# Varying a nanobody against a PilZ domain protein

The target is a PilZ domain-containing protein from Ignatzschineria.

Target sequence: MSNPKKIEAKFANASQVPQYYLPFLKNGGFFFNTDFPFQLNDLIILEITLPDGDPTPIKTEGRVALITAKTAETIHHITDHQGIGVAIEKEHHLLQTRINALLRMHEATTRS

Starting nanobody, numbered sequentially like the target: QVQLQESGGGLVQPGGSLRLSCAASGRTYDTDPTSWFRQAPGKEREFVATAEWGIGWKFYADSVQGRFTVSRDNAKNTVYLQMNSLKPEDTAVYYCAIFRSLRGEPDKKYWGQGTQVTVSS

Computed backbone of the complex, before any changes:
């Protein structure tokens, strides 16, 4: 069993959230564009800072749930990227609430 | 076309520090990760660290976690690898690379030419 791998990320504005967030994963998740050879089920320690006025990082656990070589389908992003999708291990109510608010904020500005 | 040039390598005693630079010429994108690799004589090239500059996500190899830090000076289009608490096993040629992934284009990887780091008494 390998040691958990740590990914730190800091979102600067709401428009970045739909570029990385994967709502179709069970408890939500994040896509990371990388050619590092992560494996399915790798345990990931995520430290996420959101751009909603609270700079406190959210630390949570996730697992690599998908690995894509050329295409990843996301809500706002069909891509030729090599990367990984990290699914949040357990329901994280605070993270989900803040992500949903940021997604709604971004949607409101693009409808204009 | 992106061209990368590493610099800052040299000879340093165990426990010392060095800062490597990776200067890019040509167009670069915040969402394309910059990675550091190293290769010791007779060994395979190994991953050291990666950073992406959009949301600033970072990932380090276990062997360097806590000792090495990646950063960027956006104005100079230069990425840095700060290496602290250096050990003889860190001796290698260090390379930077950019993984270019644009919508509608094939993925590309650009490599620098390398800079030698030697950790010895």
């Amino acid at each position: 069993m390998s040691n958990p791998k740590k990914i730190e990320a800091k979102f600067a504005n709401a428009s970045q959230v739909p570029q990385y967030y994967l709502p179709f994963l069970k408890n939500g998740g994040f896509f990371f564009n990388t050619d590092f050879p992560f494996q399915l089920n790798d345990l990931i320690i995520l430290e996420i800072t959101l751009p909603d006025g609270d700079p406190t990082p959210i630390k949570t656990e996730g697992r690599v749930a998908l690995i894509t070589a050329k295409t990843a389908e996301t809500i706002h992003h069909i891509t030729d990227h090599q990367g990984i999708g990290v699914a949040i291990e357990k329901e994280h109510h605070l993270l989900q609430t803040r992500i949903n608010a940021l997604l709604r904020m971004h949607e409101a500005t693009t409808r204009s | 076309q992106v061209q990368l040039q590493e610099s800052g390598g040299g000879l340093v005693q165990p426990g010392g520090s060095l800062r490597l630079s990776c200067a890019a010429s040509g167009r670069t994108y915040d969402t394309d990760p910059t990675s550091w690799f190293r290769q010791a004589p007779g060994k395979e090239r190994e991953f050291v660290a990666t950073a992406e500059w959009g949301i600033g996500w970072k990932f380090y190899a276990d062997s360097v976690q806590g000792r090495f830090t990646v950063s960027r000076d956006n104005a100079k289009n230069t990425v840095y690898l700060q290496m602290n608490s250096l050990k003889p096993e860190d001796t290698a040629v260090y390379y930077c690379a950019i993984f270019r992934s644009l919508r509608g284009e094939p993925d590309k990887k650009y490599w620098g030419q390398g800079t030698q780091v030697t950790v010895s008494s």

All structures and outcomes here come from computational prediction, and none from an experiment.

## CDR3 and the target's loops

Q: What does p.Leu102Asn + p.Lys109Tyr do to the starting design, our baseline? In the binder's CDR3, Leu102 has no lasting target contact, while Lys109 forms a salt bridge with target Asp35.

A: Predicted affinity decreases sharply, and the variant cannot be placed reliably on the target. Tyrosine lacks lysine's positive charge, so losing the salt bridge is a plausible cause, though either mutation could be responsible.

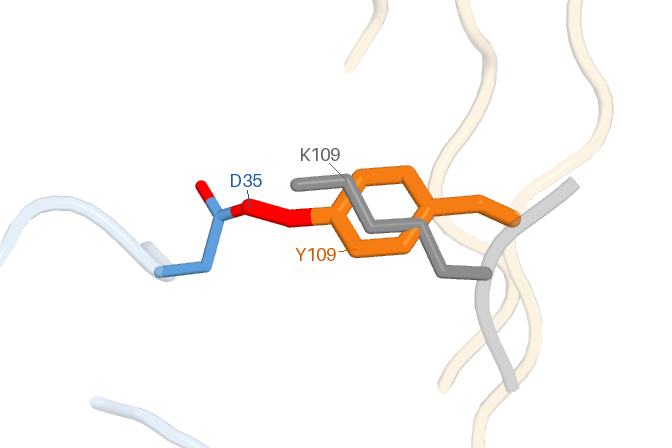
Close-up of p.Lys109Tyr with target Asp35, showing the old side chain in gray, the new one in orange and the target in blue. Here and below, any dashes link polar atoms that lie close in one sampled model; only those that persist from model to model count as bonds in the text.

Q: Binder Ser101, also in CDR3, rests against target His81. How does p.Ser101Gln fare?

A: It is predicted to bind worse. No dependable pose emerges, so we can only guess that the longer glutamine is awkward beside this target loop.

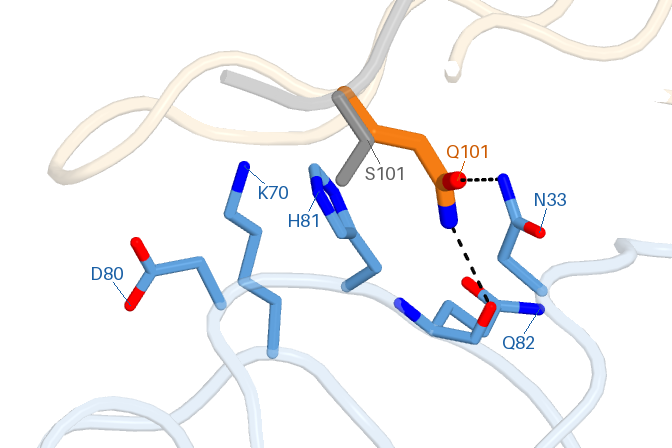
p.Ser101Gln with target Asn33, Lys70, Asp80, His81 and Gln82.

## CDR2 beside the target's helix

Q: In CDR2, binder Gly54 hydrogen-bonds through its backbone to target Gln16. What happens with p.Gly54Tyr?

A: Predicted affinity is essentially unchanged, and the baseline stays. The tyrosine keeps the backbone bond, lies against target Gln16, Gln19 and Tyr20, and hydrogen-bonds to Gln19. Binder Ser101 gains a bond to target His81, but binder Glu52 loses one to target Tyr20, so gains and losses may cancel.

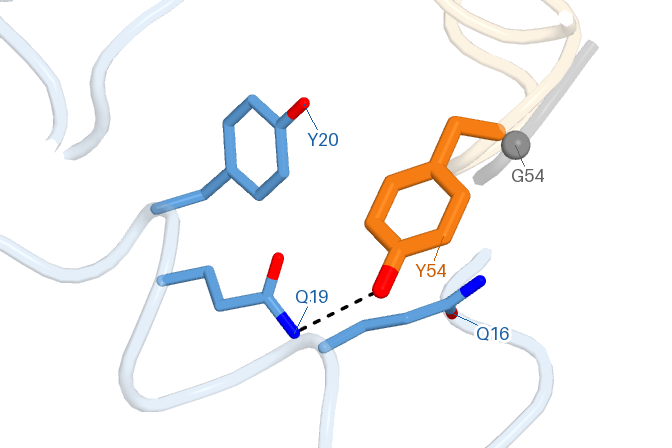
p.Gly54Tyr with target Gln16, Gln19 and Tyr20.

Q: And p.Gly54Asp, replacing the same glycine, with its backbone bond to target Gln16?

A: Predicted affinity increases, and this variant becomes the baseline. Aspartate retains the backbone bond and adds hydrogen bonds to target Gln16 and Tyr20, although binder Thr31 loses its bond to target Asn33. A short hydrogen-bond acceptor seems to suit these polar helix residues better than a large ring does.

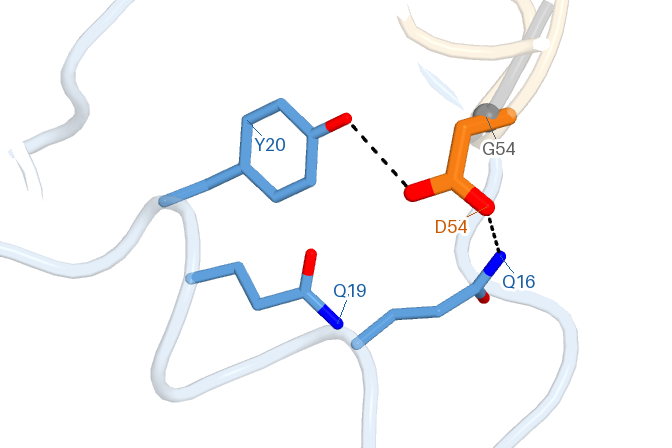
p.Gly54Asp with target Gln16, Gln19 and Tyr20.

## Charged positions in CDR2 and CDR3

Q: In this baseline, the binder's CDR3 residue Asp107 only grazes target Gln82. What comes of lengthening it with p.Asp107Glu?

A: The variant is expected to be a much weaker binder. Glutamate sits more fully against target Gln82, and binder Pro33 meets target Asn33, neither of which explains the drop. A longer charged side chain may be hard to accommodate here.

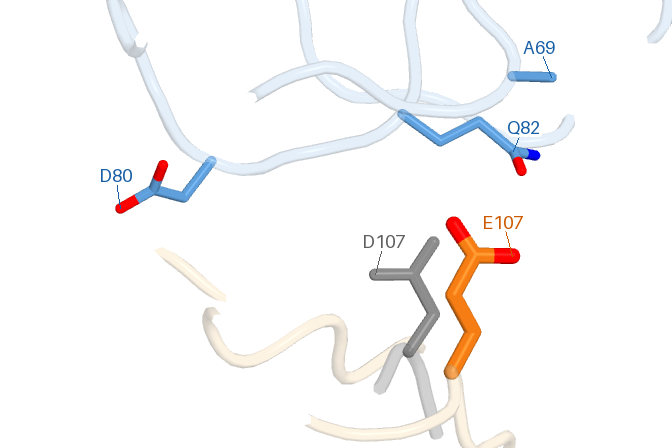
p.Asp107Glu with target Ala69, Asp80 and Gln82.

Q: Binder Glu52 in CDR2 hydrogen-bonds to target Tyr20. How does p.Glu52Met compare?

A: It is predicted to bind worse. Methionine touches target Tyr20 and Asn33 but does not replace the hydrogen bond, and neighbouring contacts reshuffle. This spot probably prefers a polar group to a greasy one of similar length.

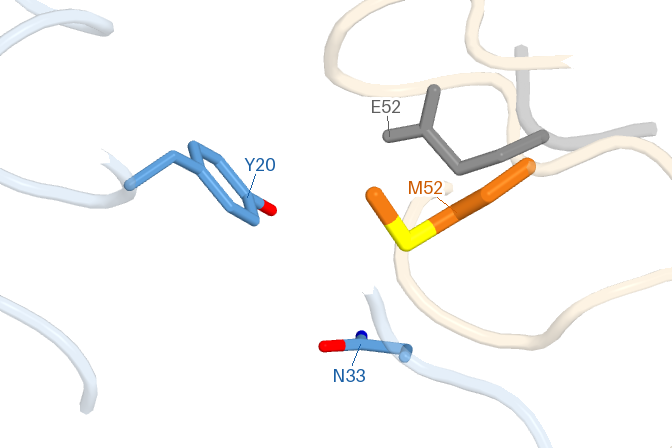
p.Glu52Met with target Tyr20 and Asn33.

Q: What about p.Arg103Val, where the binder's CDR3 arginine brushes target His77, Ile78 and His81?

A: Predicted affinity decreases. Valine settles against target Asp80, but it cannot complement that residue's negative charge. Arginine may therefore offer an electrostatic benefit that its light contacts understate.

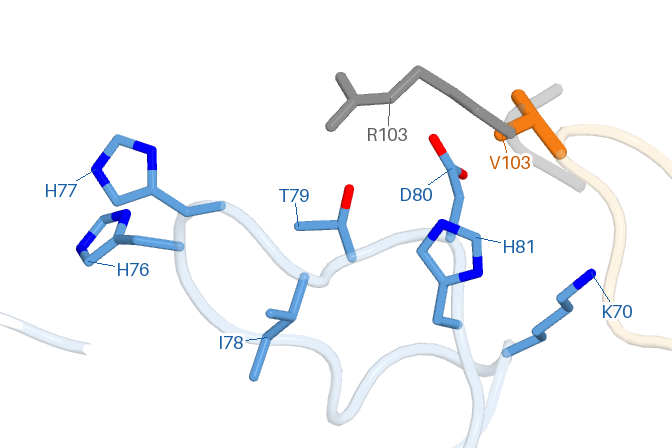
p.Arg103Val with target Lys70 and the stretch from His76 to His81.

## The aromatic residues of CDR2

Q: Binder Trp57 nestles against target Ile7, Ala9, Phe32 and Thr34. What is the effect of p.Trp57Arg?

A: Predicted affinity falls steeply, and the model finds no convincing placement. The target's strands form a largely hydrophobic patch here, which is likely a poor home for a charged side chain.

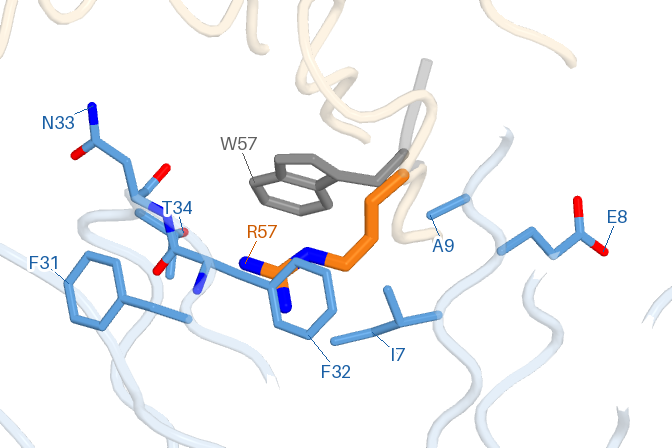
p.Trp57Arg laid onto the baseline's pose, with target Ile7, Ala9, Phe32 and Thr34.

Q: Binder Phe59 covers target Lys5, Ile7, Phe36 and Phe38, while binder Ser101 hydrogen-bonds to target His81. What does p.Phe59Asp + p.Ser101Thr do?

A: This variant is predicted to bind far worse, and its pose shifts. Asp59 forms a salt bridge with target Lys5 but leaves the hydrophobic residues, and Thr101 merely skims target Asn33. Binder Lys58 also loses its backbone pairing with target Glu8. The salt bridge probably cannot repay the lost aromatic contact, although the mutations' effects cannot be separated.

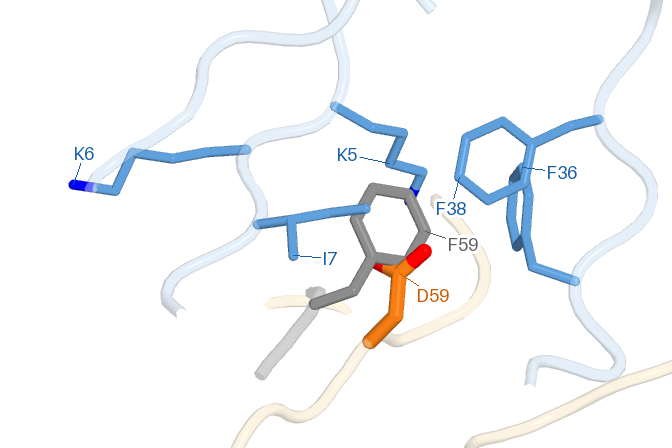
p.Phe59Asp with target Lys5, Lys6, Ile7, Phe36 and Phe38.

Q: How does p.Glu52Gln + p.Trp57Arg fare? In the baseline, binder Glu52 bonds to target Tyr20, and binder Trp57 occupies the patch around target Ile7 and Phe32.

A: A weaker binder is expected, this time in a different pose. Arg57 bonds to the backbone of target Gln19 and leans on target Phe31, while Gln52 lightly touches target Tyr21 and Leu22. The move fits the idea that arginine is unsuited to the original patch, but says little about glutamine itself.

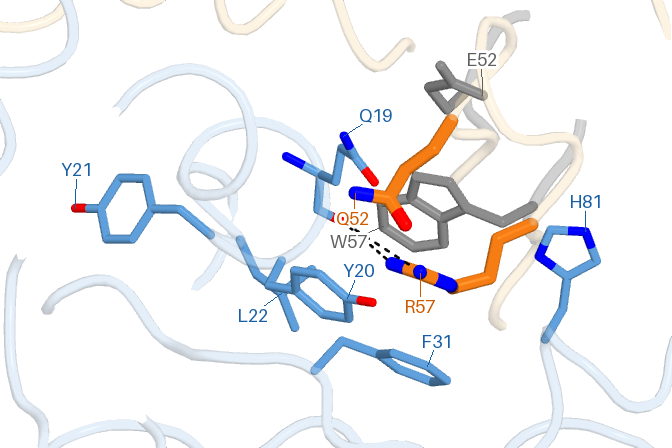
p.Glu52Gln + p.Trp57Arg with the old binder laid onto the new pose, showing target Gln19, Tyr20, Tyr21, Leu22 and Phe31.

## CDR3 near target Asp80 and Gln82

Q: The backbone of binder Gly104 hydrogen-bonds to target Asp80. What follows from p.Gly104Ile?

A: There is a large decrease in predicted affinity, with no trustworthy pose. Glycine permits backbone shapes that branched isoleucine resists, and the loop may need that freedom to reach the target.

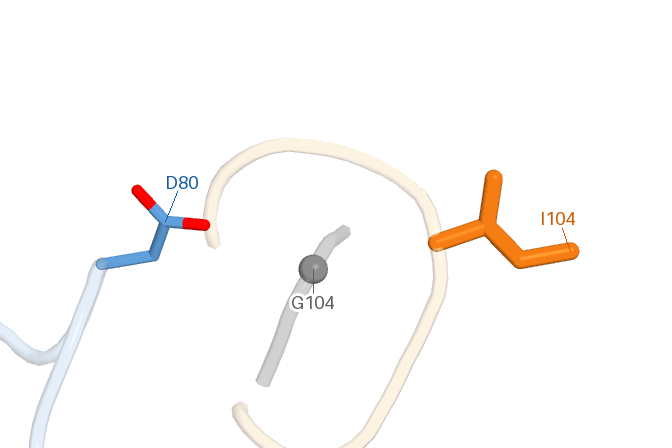
p.Gly104Ile laid onto the baseline's pose, with target Asp80.

Q: Binder Arg103 lies loosely by target His77, Ile78 and His81, and binder Asp107 by target Gln82. What happens with p.Arg103Tyr + p.Asp107Lys?

A: The variant is expected to be a far weaker binder. Tyr103 finds no stable partner, and Lys107 only grazes target Thr68, Lys70 and Gln82. Removing a positive charge near target Asp80 and adding one near target Lys70 could each be unfavorable.

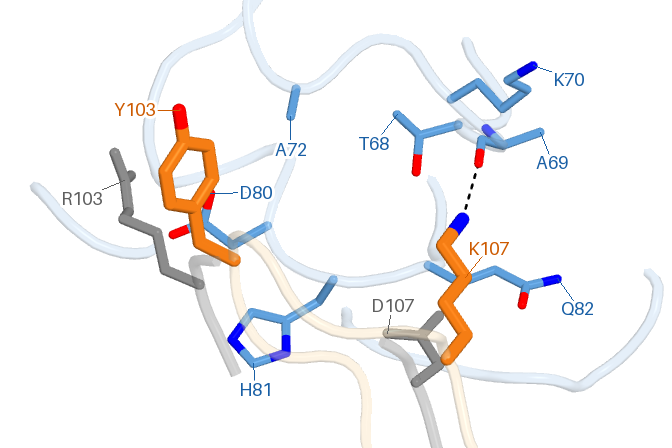
p.Arg103Tyr + p.Asp107Lys with target Thr68, Lys70, Asp80, His81 and Gln82.

## Along the target's strands and neighbouring loops

Q: Binder Ile55 in CDR2 pairs its backbone with target Lys10 and contacts target Phe11, Gln16 and Tyr20. What does p.Ile55Tyr change?

A: The variant is predicted to bind about as well as the baseline, which stays. Tyrosine lies among target Ala9, Phe11, Tyr20 and Phe32, but the backbone pairing disappears, as does binder Glu52's bond to target Tyr20. New contacts from binder Thr31 and Pro33 may help balance those losses.

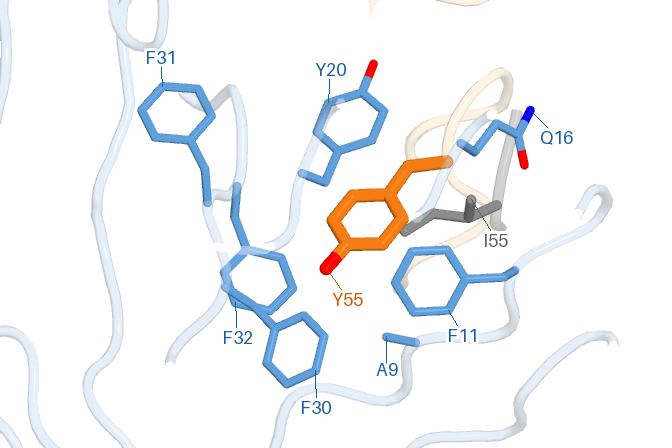
p.Ile55Tyr with target Ala9, Phe11, Gln16, Tyr20 and Phe32.

Q: What about p.Ile55Gln + p.Asp107Asn? Binder Ile55 sits by target Lys10, Phe11, Gln16 and Tyr20, while binder Asp107 hardly reaches target Gln82.

A: This variant is predicted to bind better and takes over as the baseline. Gln55 fits against target Phe11, Tyr20 and Phe32 and hydrogen-bonds to the backbone of target Phe31. Asn107 bonds to target Lys70 and Gln82. Amides can both donate and accept hydrogen bonds, which may suit both sites, but neither mutation can be credited alone.

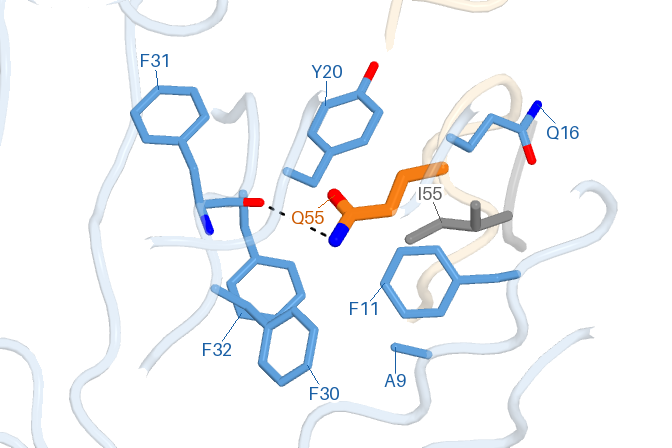
p.Ile55Gln with target Phe11, Gln16, Tyr20, Phe31 and Phe32.

Q: Binder Phe99 in CDR3 lies across target Thr34, Asp35 and Gln82. What does p.Phe99Gly do?

A: Predicted affinity decreases. Glycine makes no lasting contact, and binder Thr31 and Pro33 lose their hold on the target too. New bonds from binder Gln55 and Trp57 to the backbone of target Asn33 apparently do not make up for the missing ring.

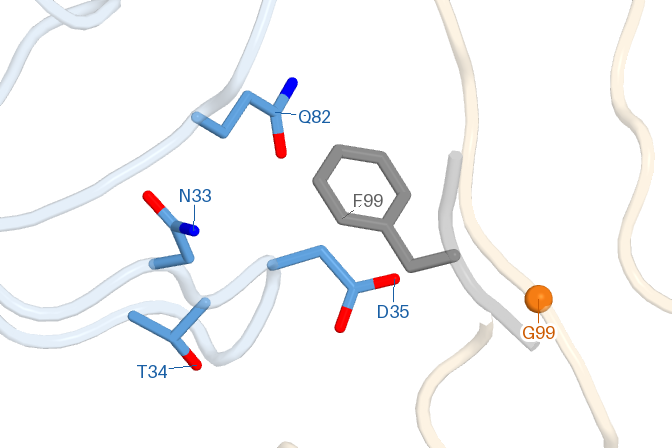
p.Phe99Gly with target Asn33, Thr34, Asp35 and Gln82.

Q: Binder Gly56 in CDR2 pairs backbone to backbone with target Lys10. How does p.Gly56Arg fare?

A: It is predicted to bind much worse. Arginine keeps the pairing and reaches target Phe11 and Tyr20, yet binder Thr31, Ser101 and Asn107 lose contacts with target Asn33, His81 and Lys70, respectively. The added bulk may disturb how the other loops sit.

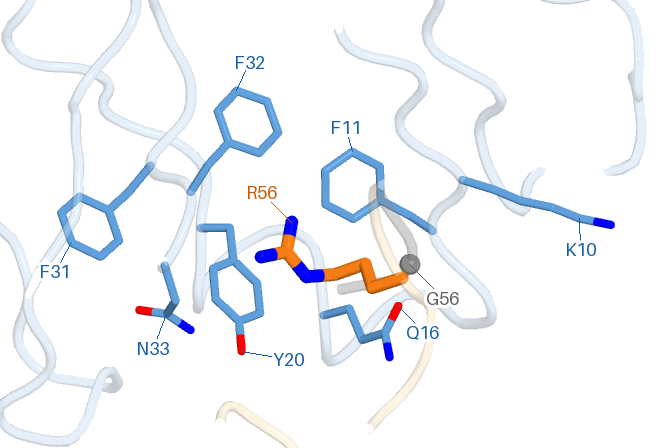
p.Gly56Arg with target Lys10, Phe11, Gln16 and Tyr20.

Q: Binder Phe59 contacts target Lys5, Phe36 and Phe38, and binder Phe99 contacts target Thr34, Asp35 and Gln82. What results from p.Phe59Tyr + p.Phe99Gln?

A: Predicted affinity drops heavily, and the pose becomes uncertain. Both mutations add polarity where a nonpolar ring met the target, which may be the trouble, though their shares are unknown.

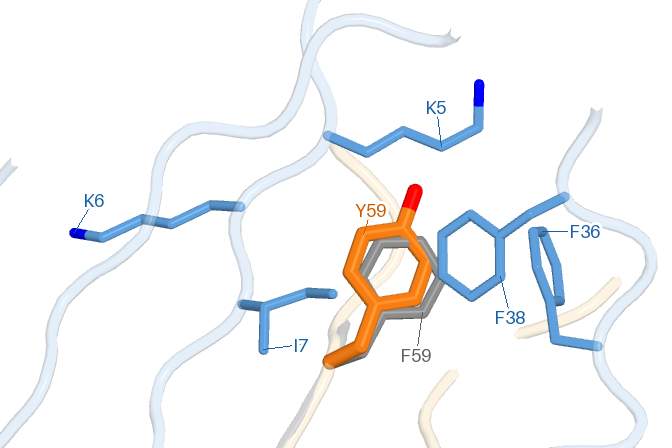
p.Phe59Tyr with target Lys5, Lys6, Ile7, Phe36 and Phe38.

Q: Binder Trp57 still lies against target Ile7, Ala9, Phe32 and Thr34. What is the effect of p.Trp57Phe?

A: A stronger binder is expected, and the mutation joins the baseline. Phenylalanine contacts target Ile7, Phe32, Thr34 and Phe38. Binder Gln55 gains bonds to the backbones of target Lys10 and Asn33, and binder Glu52 bonds to target Asn33, while binder Thr31 and Pro33 let go of it. The smaller ring may preserve the hydrophobic fit while letting CDR2 settle closer.

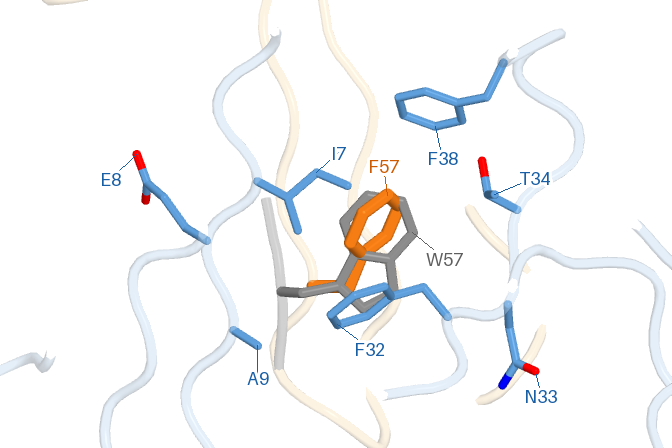
p.Trp57Phe with target Ile7, Ala9, Phe32, Thr34 and Phe38.

Q: Binder Gln55 now touches target Phe11, Tyr20 and Phe32 and bonds to the backbones of target Lys10, Phe31 and Asn33. What does p.Gln55Leu do?

A: Predicted affinity decreases greatly. Leucine keeps the aromatic neighbours and the backbone pairing with target Lys10, but loses the bonds to target Phe31 and Asn33. Binder Glu52 also parts from target Asn33. This suggests that glutamine's polar tip matters in this baseline, despite the aromatic surroundings.

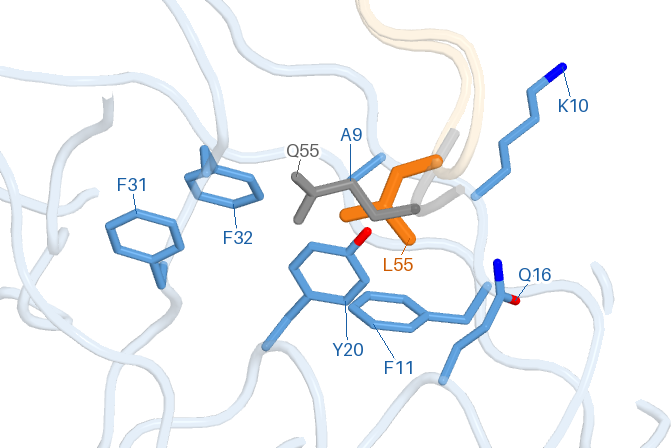
p.Gln55Leu with target Lys10, Phe11, Tyr20, Phe31 and Phe32.

## What this target wants from a binder

The best design carries p.Gly54Asp + p.Ile55Gln + p.Trp57Phe + p.Asp107Asn. It is predicted to bind far better than the starting nanobody, with a confidently modelled interface.

Final sequence: QVQLQESGGGLVQPGGSLRLSCAASGRTYDTDPTSWFRQAPGKEREFVATAEWDQGFKFYADSVQGRFTVSRDNAKNTVYLQMNSLKPEDTAVYYCAIFRSLRGEPNKKYWGQGTQVTVSS

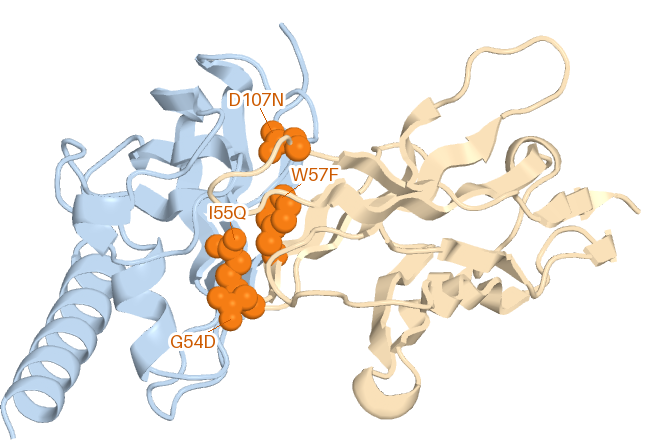
The final complex, with the target in pale blue, the binder in pale orange and the side chains that differ from the start as orange spheres.

The predictions favor a CDR2 that pairs its backbone with target Glu8 and Lys10, through binder Gln55, Gly56 and Lys58. Phenylalanines at binder positions 57 and 59 cover the hydrophobic patch of target Ile7, Phe32, Phe36 and Phe38, helped by framework Phe47. Beside them, polar side chains do well: binder Glu52 for target Asn33, Asp54 for target Gln16 and Tyr20, and Gln55 for the backbone of target Phe31 and Asn33.

In CDR3, they favor keeping Phe99 against target Asp35 and Gln82, a small Ser101 and a flexible Gly104. Binder Arg103 and Lys109 form salt bridges with target Asp80 and Asp35, respectively, and the short amide of Asn107 bonds to target Lys70 and Gln82. The support for Asn107, Lys109 and Phe59 comes from contacts and combined mutations, so it is less direct.

The predictions argue against charges on the hydrophobic patch, bulky replacements for binder Gly56 or Gly104, long charged residues at binder position 107, and trading Glu52, Gln55 or Arg103 for hydrophobic side chains. Simply touching more of the target is no guarantee of higher predicted affinity.